# Reading an antibody interface with a Clostridium ATP-cone protein

The starting design is an antibody Fv that sits against the helices and adjoining loops of an ATP-cone domain-containing protein from Clostridium.

Starting design: VH: EVQLVESGGGLVQPGGSLKLSCAASGFTFSRYHMNWVRQAPGKGLEWVARIFPYSDPDDTYYADSVKDRFTISRDDSKNTAYLQMNNLKTEDTAVYYCARSLGPGGRYIKYWGQGTLVTVSS VL: QTVVTQEPSLTVSPGGTVTLTCGSSTGAVTTGHLANWVQQKPGQAPRGLIGSTNNRFSGTPARFSGSLLGGKAALTLSGVQPEDEAEYYCLLRENDIWVFGGGTKLTVL

Target: MNIIKKTGRIEEFQTSKIRQSLLSASQEATEPLSDAELKLIEKEINNILSKLNKTETSSYEVFAICLNVLKELGFKAICKSYLEGSISF

Co-folded model of the target and the binder:
């Protein structure tokens, strides 16, 4: 699956970049995600992306999916940090 | 209403085996981590094991005191969590509770069953 | 192996204020330990009160509050009621392992 960046560039989507962003947000919230928790979040994100049955996504779509997963799983403080980090870019 | 009902406790000899069940209702079972916590008579609580959602056998965690002897599992079609206890020792004598987190992310244990007694003695 | 330490017992008068503490053998307790507080009355199943250090669950009376204090998790009861007589356990997360403290028996006299 490909991802369309904010610049309009198209790249191969890499879950490793989501993982690093989630870990950073959790550290900023001072409630760091464990490796097992990151694996759970990644499974939920991939499940949603697979059900969309698309060959392309965007940085904005992936961001919205990440926020929804964090909220649904109950990672409230991490969800706030993830949102705030994205706004500052 | 969240309900958790443990069963399968009883008297067993040292070295024996026993399988506990936790029947769940009032929530979407497959979305939640499940925990086992035990309390020896007159003693405090001890966390025993946790299983993540989606019945992935690699997503199980155990206290050192029970590692390699106990196995936590789940059957999402039956809304039931299990604890298989092997090579039981007298120090495993306790009331065994199943417990559910506040949310699906697995943090903040809030809901508890009433417990089932396991007695390991000759 | 992590040991979580609580006061074995505390006594407080009705209407008084008491603080229970929870320390870890591995160092200062931080928000990352996700401290939980659990109440157990005699002959009853436990129930959760507070998670993530200070997040009061629905149904937990407002007189219960959680904090970090001096490198320990703390549970403060302000305006203690007779029905608060119970055993209180803290629960800390370390490396996906959850460890209970030994419990504090709170007596209300």
């Amino acid at each position: 699956m490909n991802i369309i960046k904010k610049t309009g560039r198209i790249e191969e989507f890499q879950t490793s970049k989501i993982r690093q962003s989630l870990l950073s947000a959790s550290q900023e919230a001072t409630e760091p995600l464990s490796d097992a928790e990151l694996k759970l979040i990644e499974k939920e994100i991939n499940n949603i992306l697979s059900k969309l049955n698309k060959t392309e996504t965007s940085s904005y779509e992936v961001f919205a999916i990440c926020l929804n997963v964090l909220k649904e799983l109950g990672f409230k403080a991490i969800c706030k940090s993830y949102l705030e980090g994205s706004i500052s870019f | 209403e969240v309900q958790l009902v443990e069963s399968g406790g009883g008297l067993v000899q040292p070295g024996g085996s026993l399988k506990l069940s936790c029947a769940a209702s009032g929530f979407t079972f497959s979305r939640y981590h499940m925990n086992w916590v035990r309390q020896a008579p007159g003693k405090g609580l001890e966390w025993v094991a946790r299983i993540f959602p989606y019945s992935d056998p690699d997503d199980t965690y155990y206290a050192d005191s029970v590692k390699d002897r106990f196995t936590i599992s789940r059957d999402d079609s039956k809304n039931t969590a299990y604890l298989q206890m092997n090579n039981l020792k007298t120090e495993d004598t306790a009331v065994y509770y199943c417990a559910r987190s506040l949310g699906p992310g697995g943090r903040y244990i809030k809901y508890w069953g009433q417990g089932t007694l396991v007695t390991v003695s000759s | 192996q992590t040991v979580v330490t609580q006061e074995p017992s505390l006594t407080v008068s009705p209407g008084g204020t008491v603080t229970l503490t929870c320390g870890s053998s591995t160092g200062a307790v931080t928000t990352g330990h996700l401290a939980n507080w659990v109440q157990q009355k005699p002959g009853q199943a436990p129930r959760g009160l507070i998670g993530s250090t200070n997040n009061r669950f629905s149904g937990t009376p407002a007189r219960f509050s959680g904090s970090l204090l001096g490198g320990k998790a703390a549970l403060t009861l302000s305006g203690v009621q007779p029905e608060d007589e119970a055993e209180y356990y803290c629960l800390l997360r370390e490396n996906d392992i959850w460890v209970f403290g030994g419990g504090t028996k709170l007596t209300v006299l």

H: and L: mark the binder's heavy and light chains, each numbered sequentially; target residues have no prefix. All structures and binding outcomes here are computed predictions, not measurements.

H:Phe52, H:Tyr54 and H:Tyr61 lie along the helix bearing Ala36, Leu40 and Glu44, while H:Asp56 and H:Asp59 pair with Lys43. CDR-H3 reaches Leu73, Phe75, Glu31 and Glu37, and the light chain meets the stretch from Thr30 to Glu37. Each step alters the incumbent, the best design so far.

## 1. H:Ser101→Pro

How does H:Ser101→Pro fare against the starting design?

Result: It fares better in the prediction and is carried forward. Neither residue makes steady target contact from this CDR-H3 position, so contacts do not explain the gain. Proline may stiffen the loop in a useful shape.

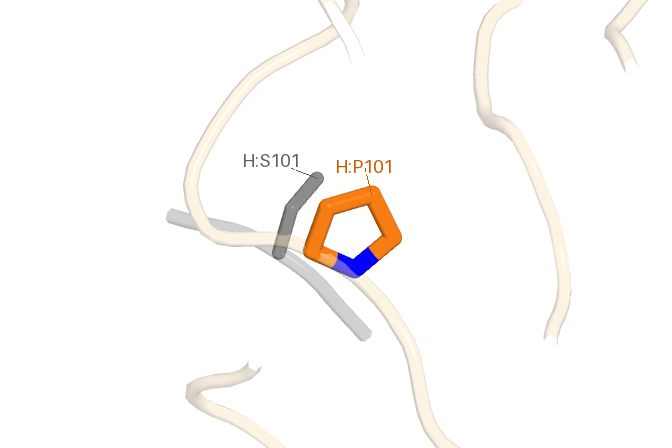
H:Ser101→Pro, old side chain gray and new orange, with no target residue (blue in close-ups) near enough to draw. Throughout, dashed lines are the polar contacts of just the one model drawn; some don't hold up in repeat predictions, and the text doesn't count them.

## 2. L:Thr31→Gly

Does L:Thr31→Gly raise binding?

Result: Predicted binding is flat, and the incumbent stays. The CDR-L1 threonine hydrogen-bonds to Thr30, whereas glycine only brushes Thr30 and Glu31. Neighbouring L:Gly32 also loses its backbone bond to Thr30, suggesting that this edge contributes little.

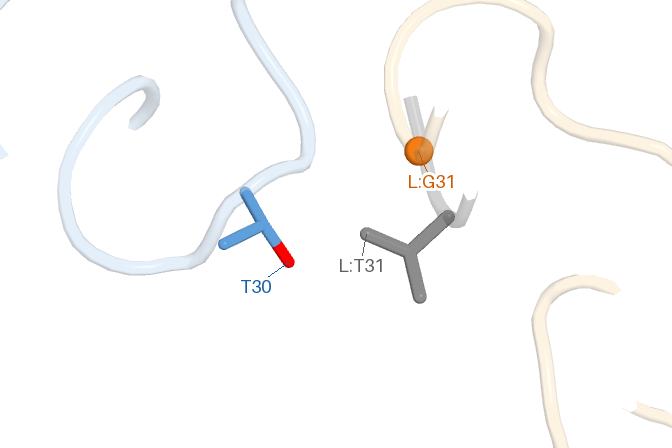
L:Thr31→Gly beside Thr30.

## 3. H:Arg107→Asn

How does H:Arg107→Asn alter recognition of the target?

Result: Predicted recognition worsens sharply. This CDR-H3 arginine forms salt bridges with Glu31 and Glu37, hydrogen-bonds to the backbone of Glu31 and Pro32, and rests against Phe75. The variant cannot be placed reliably, probably because short, neutral asparagine cannot sustain that network.

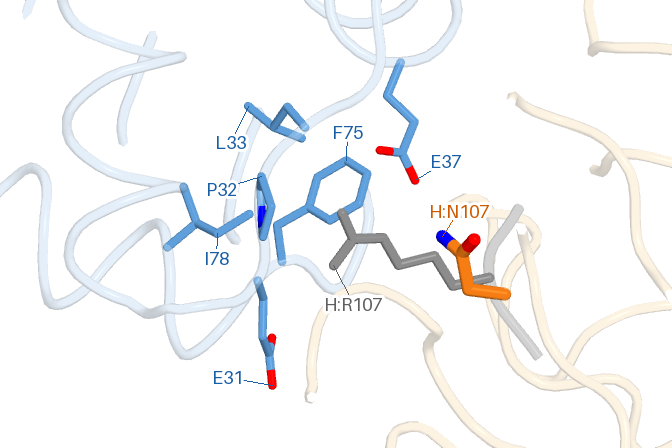
H:Arg107→Asn laid onto the incumbent's pose, near Glu31, Pro32, Glu37 and Phe75.

## 4. L:Asp96→His

Should L:Asp96→His be a priority when choosing binders to make?

Result: No; predicted binding falls steeply. In the incumbent, this CDR-L3 aspartate only grazes Ser34, while histidine packs against it. Elsewhere, Lys43 gains contact with H:Tyr54 but loses its salt bridges to H:Asp56 and H:Asp59. The bulkier ring may shift how the Fv sits.

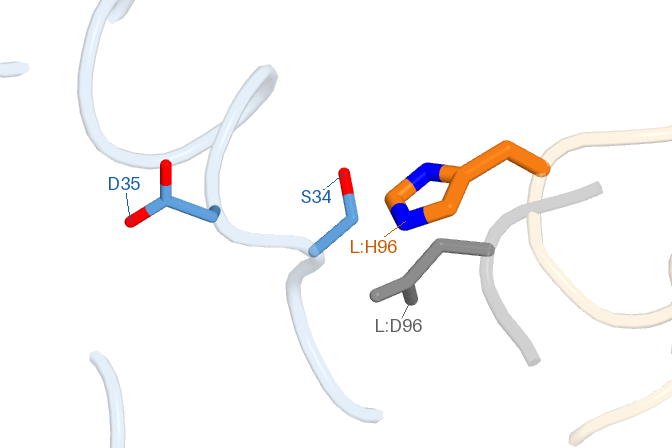
L:Asp96→His beside Ser34 and Asp35.

## 5. H:Arg107→Ser and L:Leu34→Phe

Would H:Arg107→Ser with L:Leu34→Phe bind better or worse than the incumbent?

Result: Far worse, by prediction. The swaps remove arginine's charge and enlarge the CDR-L1 residue lying against Glu31, and no dependable pose emerges. Step 3 suggests that losing arginine could suffice, so phenylalanine's own effect is unknown.

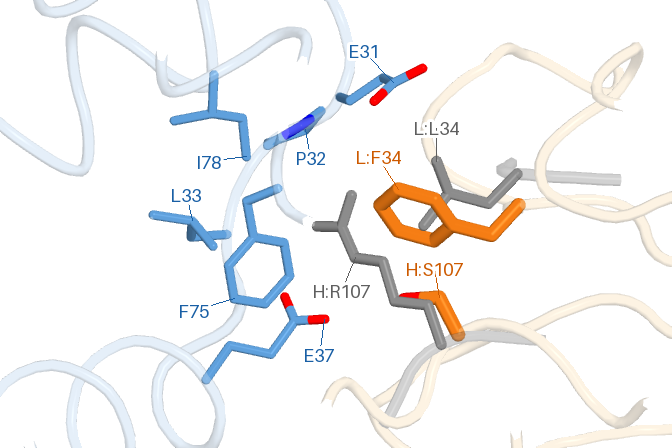
H:Arg107→Ser and L:Leu34→Phe laid onto the incumbent's pose, near Glu31, Glu37 and Phe75.

## 6. H:Gly105→Glu

How does H:Gly105→Glu compare with the incumbent?

Result: It is predicted to fare worse. This CDR-H3 position keeps its backbone hydrogen bond to Leu73 and now touches Phe75. Other heavy-chain contacts form with Ala36, Leu40 and Glu72, while L:Gly32 loses its bond to Thr30. The added contacts may not repay the cost of fitting a negative side chain near an acidic surface.

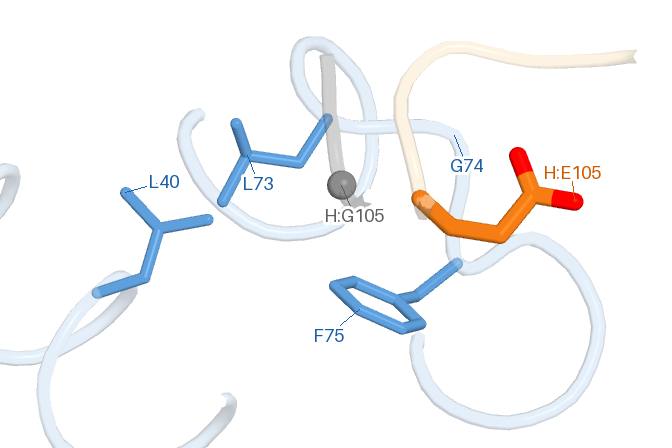
H:Gly105→Glu among Leu40, Leu73, Gly74 and Phe75.

## 7. H:Asp56→Trp and H:Arg107→Lys

Does combining H:Asp56→Trp with H:Arg107→Lys raise binding?

Result: No, it greatly lowers predicted binding, leaving the placement uncertain. Tryptophan cannot reproduce the CDR-H2 salt bridge to Lys43. Lysine keeps arginine's charge but lacks its broad, hydrogen-bonding guanidinium group. Either swap could be responsible.

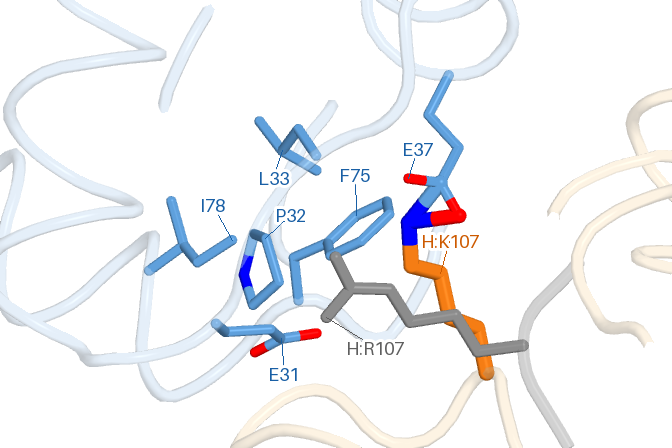
H:Arg107→Lys near Glu31, Pro32, Glu37 and Phe75.

## 8. L:Arg93→Val

What does L:Arg93→Val do to recognition?

Result: Modelled recognition worsens. From CDR-L3, arginine pairs with Glu37 and hydrogen-bonds to the Pro32 backbone. Valine, uncharged and apparently too short, holds no lasting contact. Lys43 also trades its H:Asp56 salt bridge for packing with H:Tyr54.

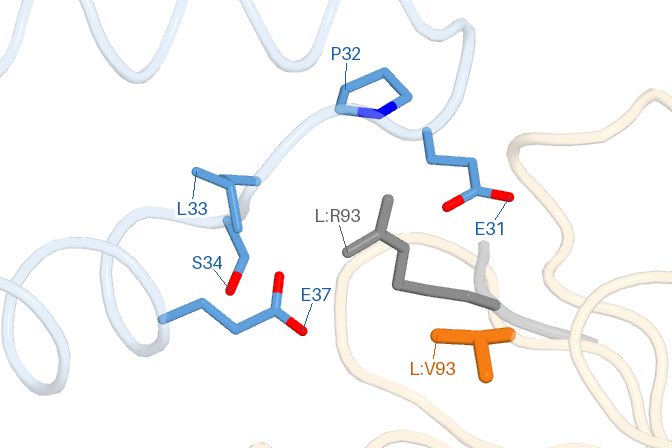
L:Arg93→Val near Pro32, Ser34 and Glu37.

## 9. H:His33→Val

Does H:His33→Val deserve priority?

Result: Yes; predicted binding rises, and this becomes the incumbent. The CDR-H1 histidine only skims Leu40, and valine has no steady contact. However, H:Phe52 and H:Pro53 now pack against Leu40, and H:Tyr54 against Lys43. The smaller residue plausibly lets CDR-H2 settle onto the helix.

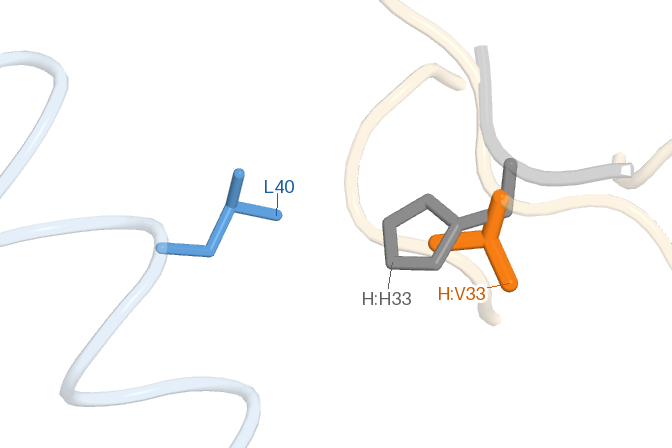
H:His33→Val near Leu40.

## 10. H:Gly105→Ile

Would H:Gly105→Ile bind better or worse than the incumbent?

Result: Much worse, according to the prediction. Glycine brings its backbone close enough to bond with that of Leu73. Branched isoleucine probably crowds this approach, though the variant yields no trustworthy pose to inspect.

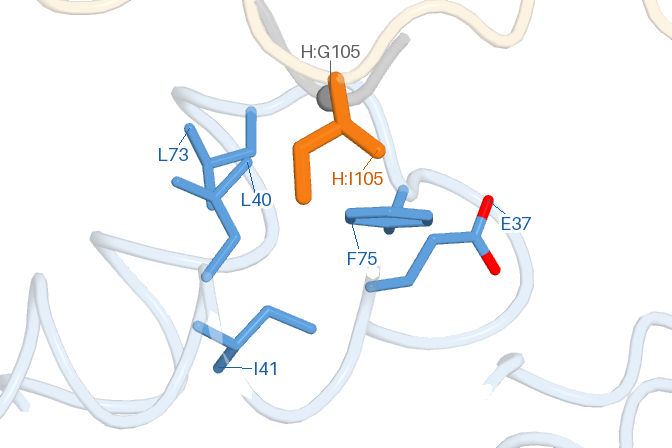
H:Gly105→Ile among Leu40, Ile41, Leu73 and Phe75.

## 11. L:Arg93→Tyr

How does L:Arg93→Tyr fare beside the incumbent?

Result: It is predicted to fare far worse. Tyrosine gives up the bonds to Glu37 and Pro32 and merely brushes Ser34, while L:Asp96 loses a hydrogen bond to Ser34. Together with valine's result, this suggests a need for arginine's charge and reach that bulk cannot meet.

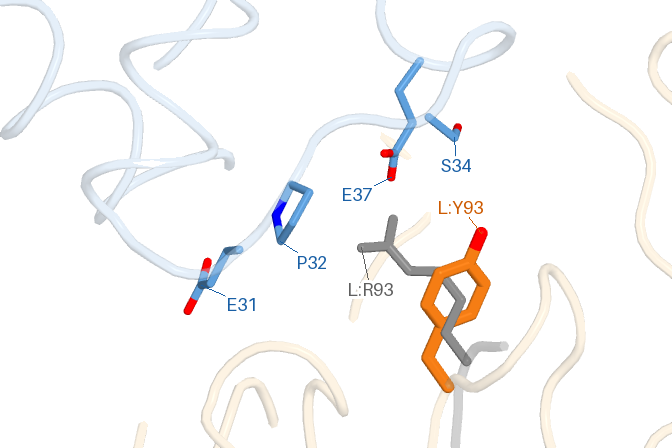
L:Arg93→Tyr near Pro32, Ser34 and Glu37.

## 12. H:Pro104→Arg and H:Tyr108→Glu

How do H:Pro104→Arg and H:Tyr108→Glu together alter recognition?

Result: Predicted recognition improves, and both CDR-H3 swaps are kept. Arginine preserves proline's packing against Leu73 and adds salt bridges to Glu44 and Glu72. Glutamate gives up tyrosine's faint touch on Glu31, and L:Ser52 loses its hydrogen bond there. The new charge pairing is a likely explanation, but neither swap is tested alone.

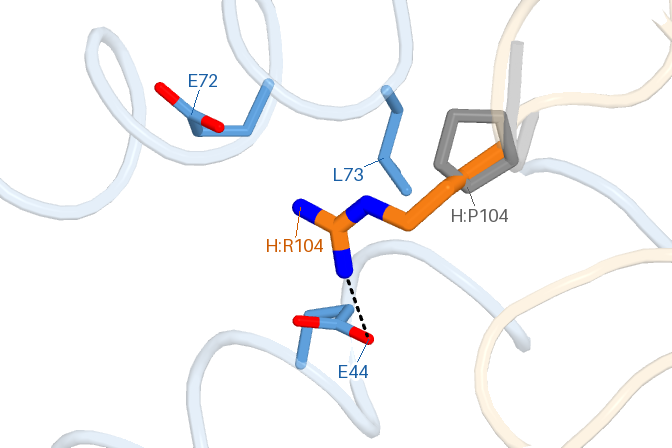
H:Pro104→Arg beside Glu44, Glu72 and Leu73.

## 13. H:Ser55→Gly

Should H:Ser55→Gly be prioritized?

Result: There is no particular reason; predicted binding is about the same, so serine stays. Its glancing contact from CDR-H2 to Lys43 disappears, while H:Phe52 gains packing against Glu37. The hydroxyl seems dispensable.

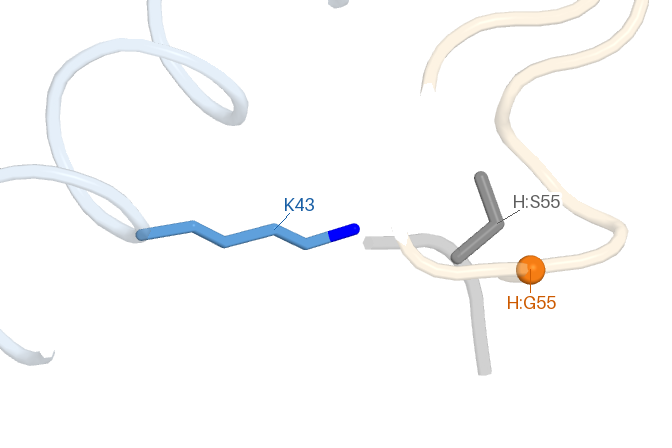
H:Ser55→Gly near Lys43.

## 14. H:Gly105→Leu

Would H:Gly105→Leu bind better or worse than the incumbent?

Result: It is expected to bind far worse. Where glycine bonds to the Leu73 backbone, leucine leaves no convincing bound arrangement. Alongside glutamate and isoleucine, this points to limited room or a backbone shape that favors glycine, despite the hydrophobic neighbours.

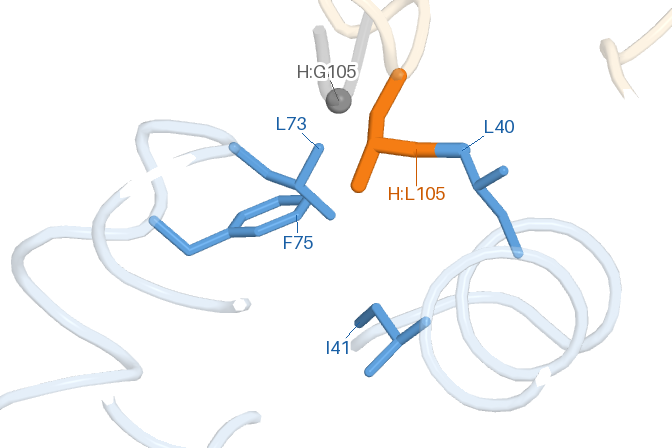
H:Gly105→Leu among Leu40, Ile41, Leu73 and Phe75.

## 15. H:Arg104→Lys and H:Arg107→Met

How does H:Arg104→Lys with H:Arg107→Met fare against the incumbent?

Result: It fares far worse in the prediction and cannot be positioned with confidence. Lysine retains a charge for Glu44 and Glu72, but methionine has none for Glu31 and Glu37. Step 3 makes the loss of H:Arg107 the likelier cause, without clearing lysine.

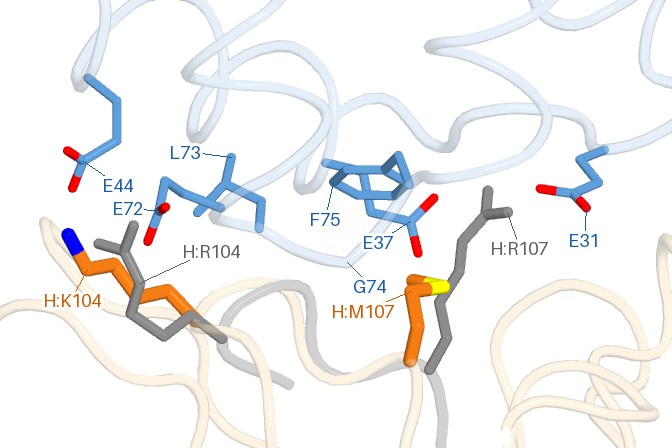
H:Arg104→Lys and H:Arg107→Met near Glu31, Glu37, Glu44, Glu72 and Phe75.

## What the target wants

The best design, from step 12, carries H:His33→Val, H:Ser101→Pro, H:Pro104→Arg and H:Tyr108→Glu. Its predicted binding is far better than the start's, and its interface is confidently modelled.

Final design: VH: EVQLVESGGGLVQPGGSLKLSCAASGFTFSRYVMNWVRQAPGKGLEWVARIFPYSDPDDTYYADSVKDRFTISRDDSKNTAYLQMNNLKTEDTAVYYCARPLGRGGREIKYWGQGTLVTVSS VL: QTVVTQEPSLTVSPGGTVTLTCGSSTGAVTTGHLANWVQQKPGQAPRGLIGSTNNRFSGTPARFSGSLLGGKAALTLSGVQPEDEAEYYCLLRENDIWVFGGGTKLTVL

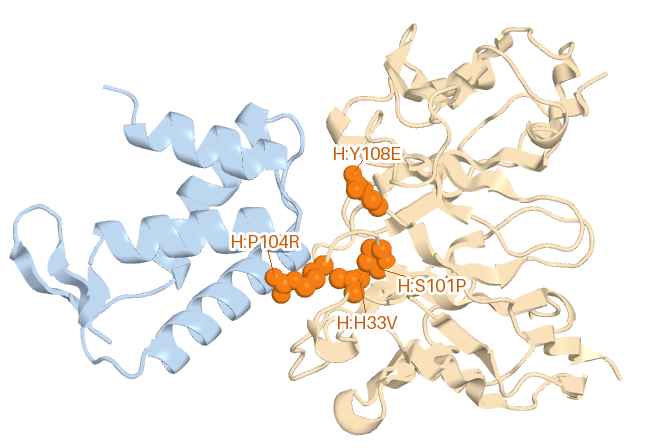
The final complex, target pale blue and binder pale orange, with side chains that differ from the start as orange spheres.

The predictions favor arginines facing the target's glutamates: H:Arg107 at Glu31 and Glu37, L:Arg93 at Glu37, and H:Arg104, introduced together with H:Glu108, at Glu44 and Glu72. They favor glycine at H:105, against the Leu73 backbone. H:Val33 and H:Pro101 appear to help indirectly, while the rings of H:Phe52, H:Pro53, H:Tyr54 and H:Tyr61, never varied here, cover the helix around Ala36 and Leu40.

Glycine is tolerated at L:31 and H:55. The predictions argue against replacing H:Arg107 or L:Arg93, adding a bulky side chain at H:105, or placing histidine at L:96.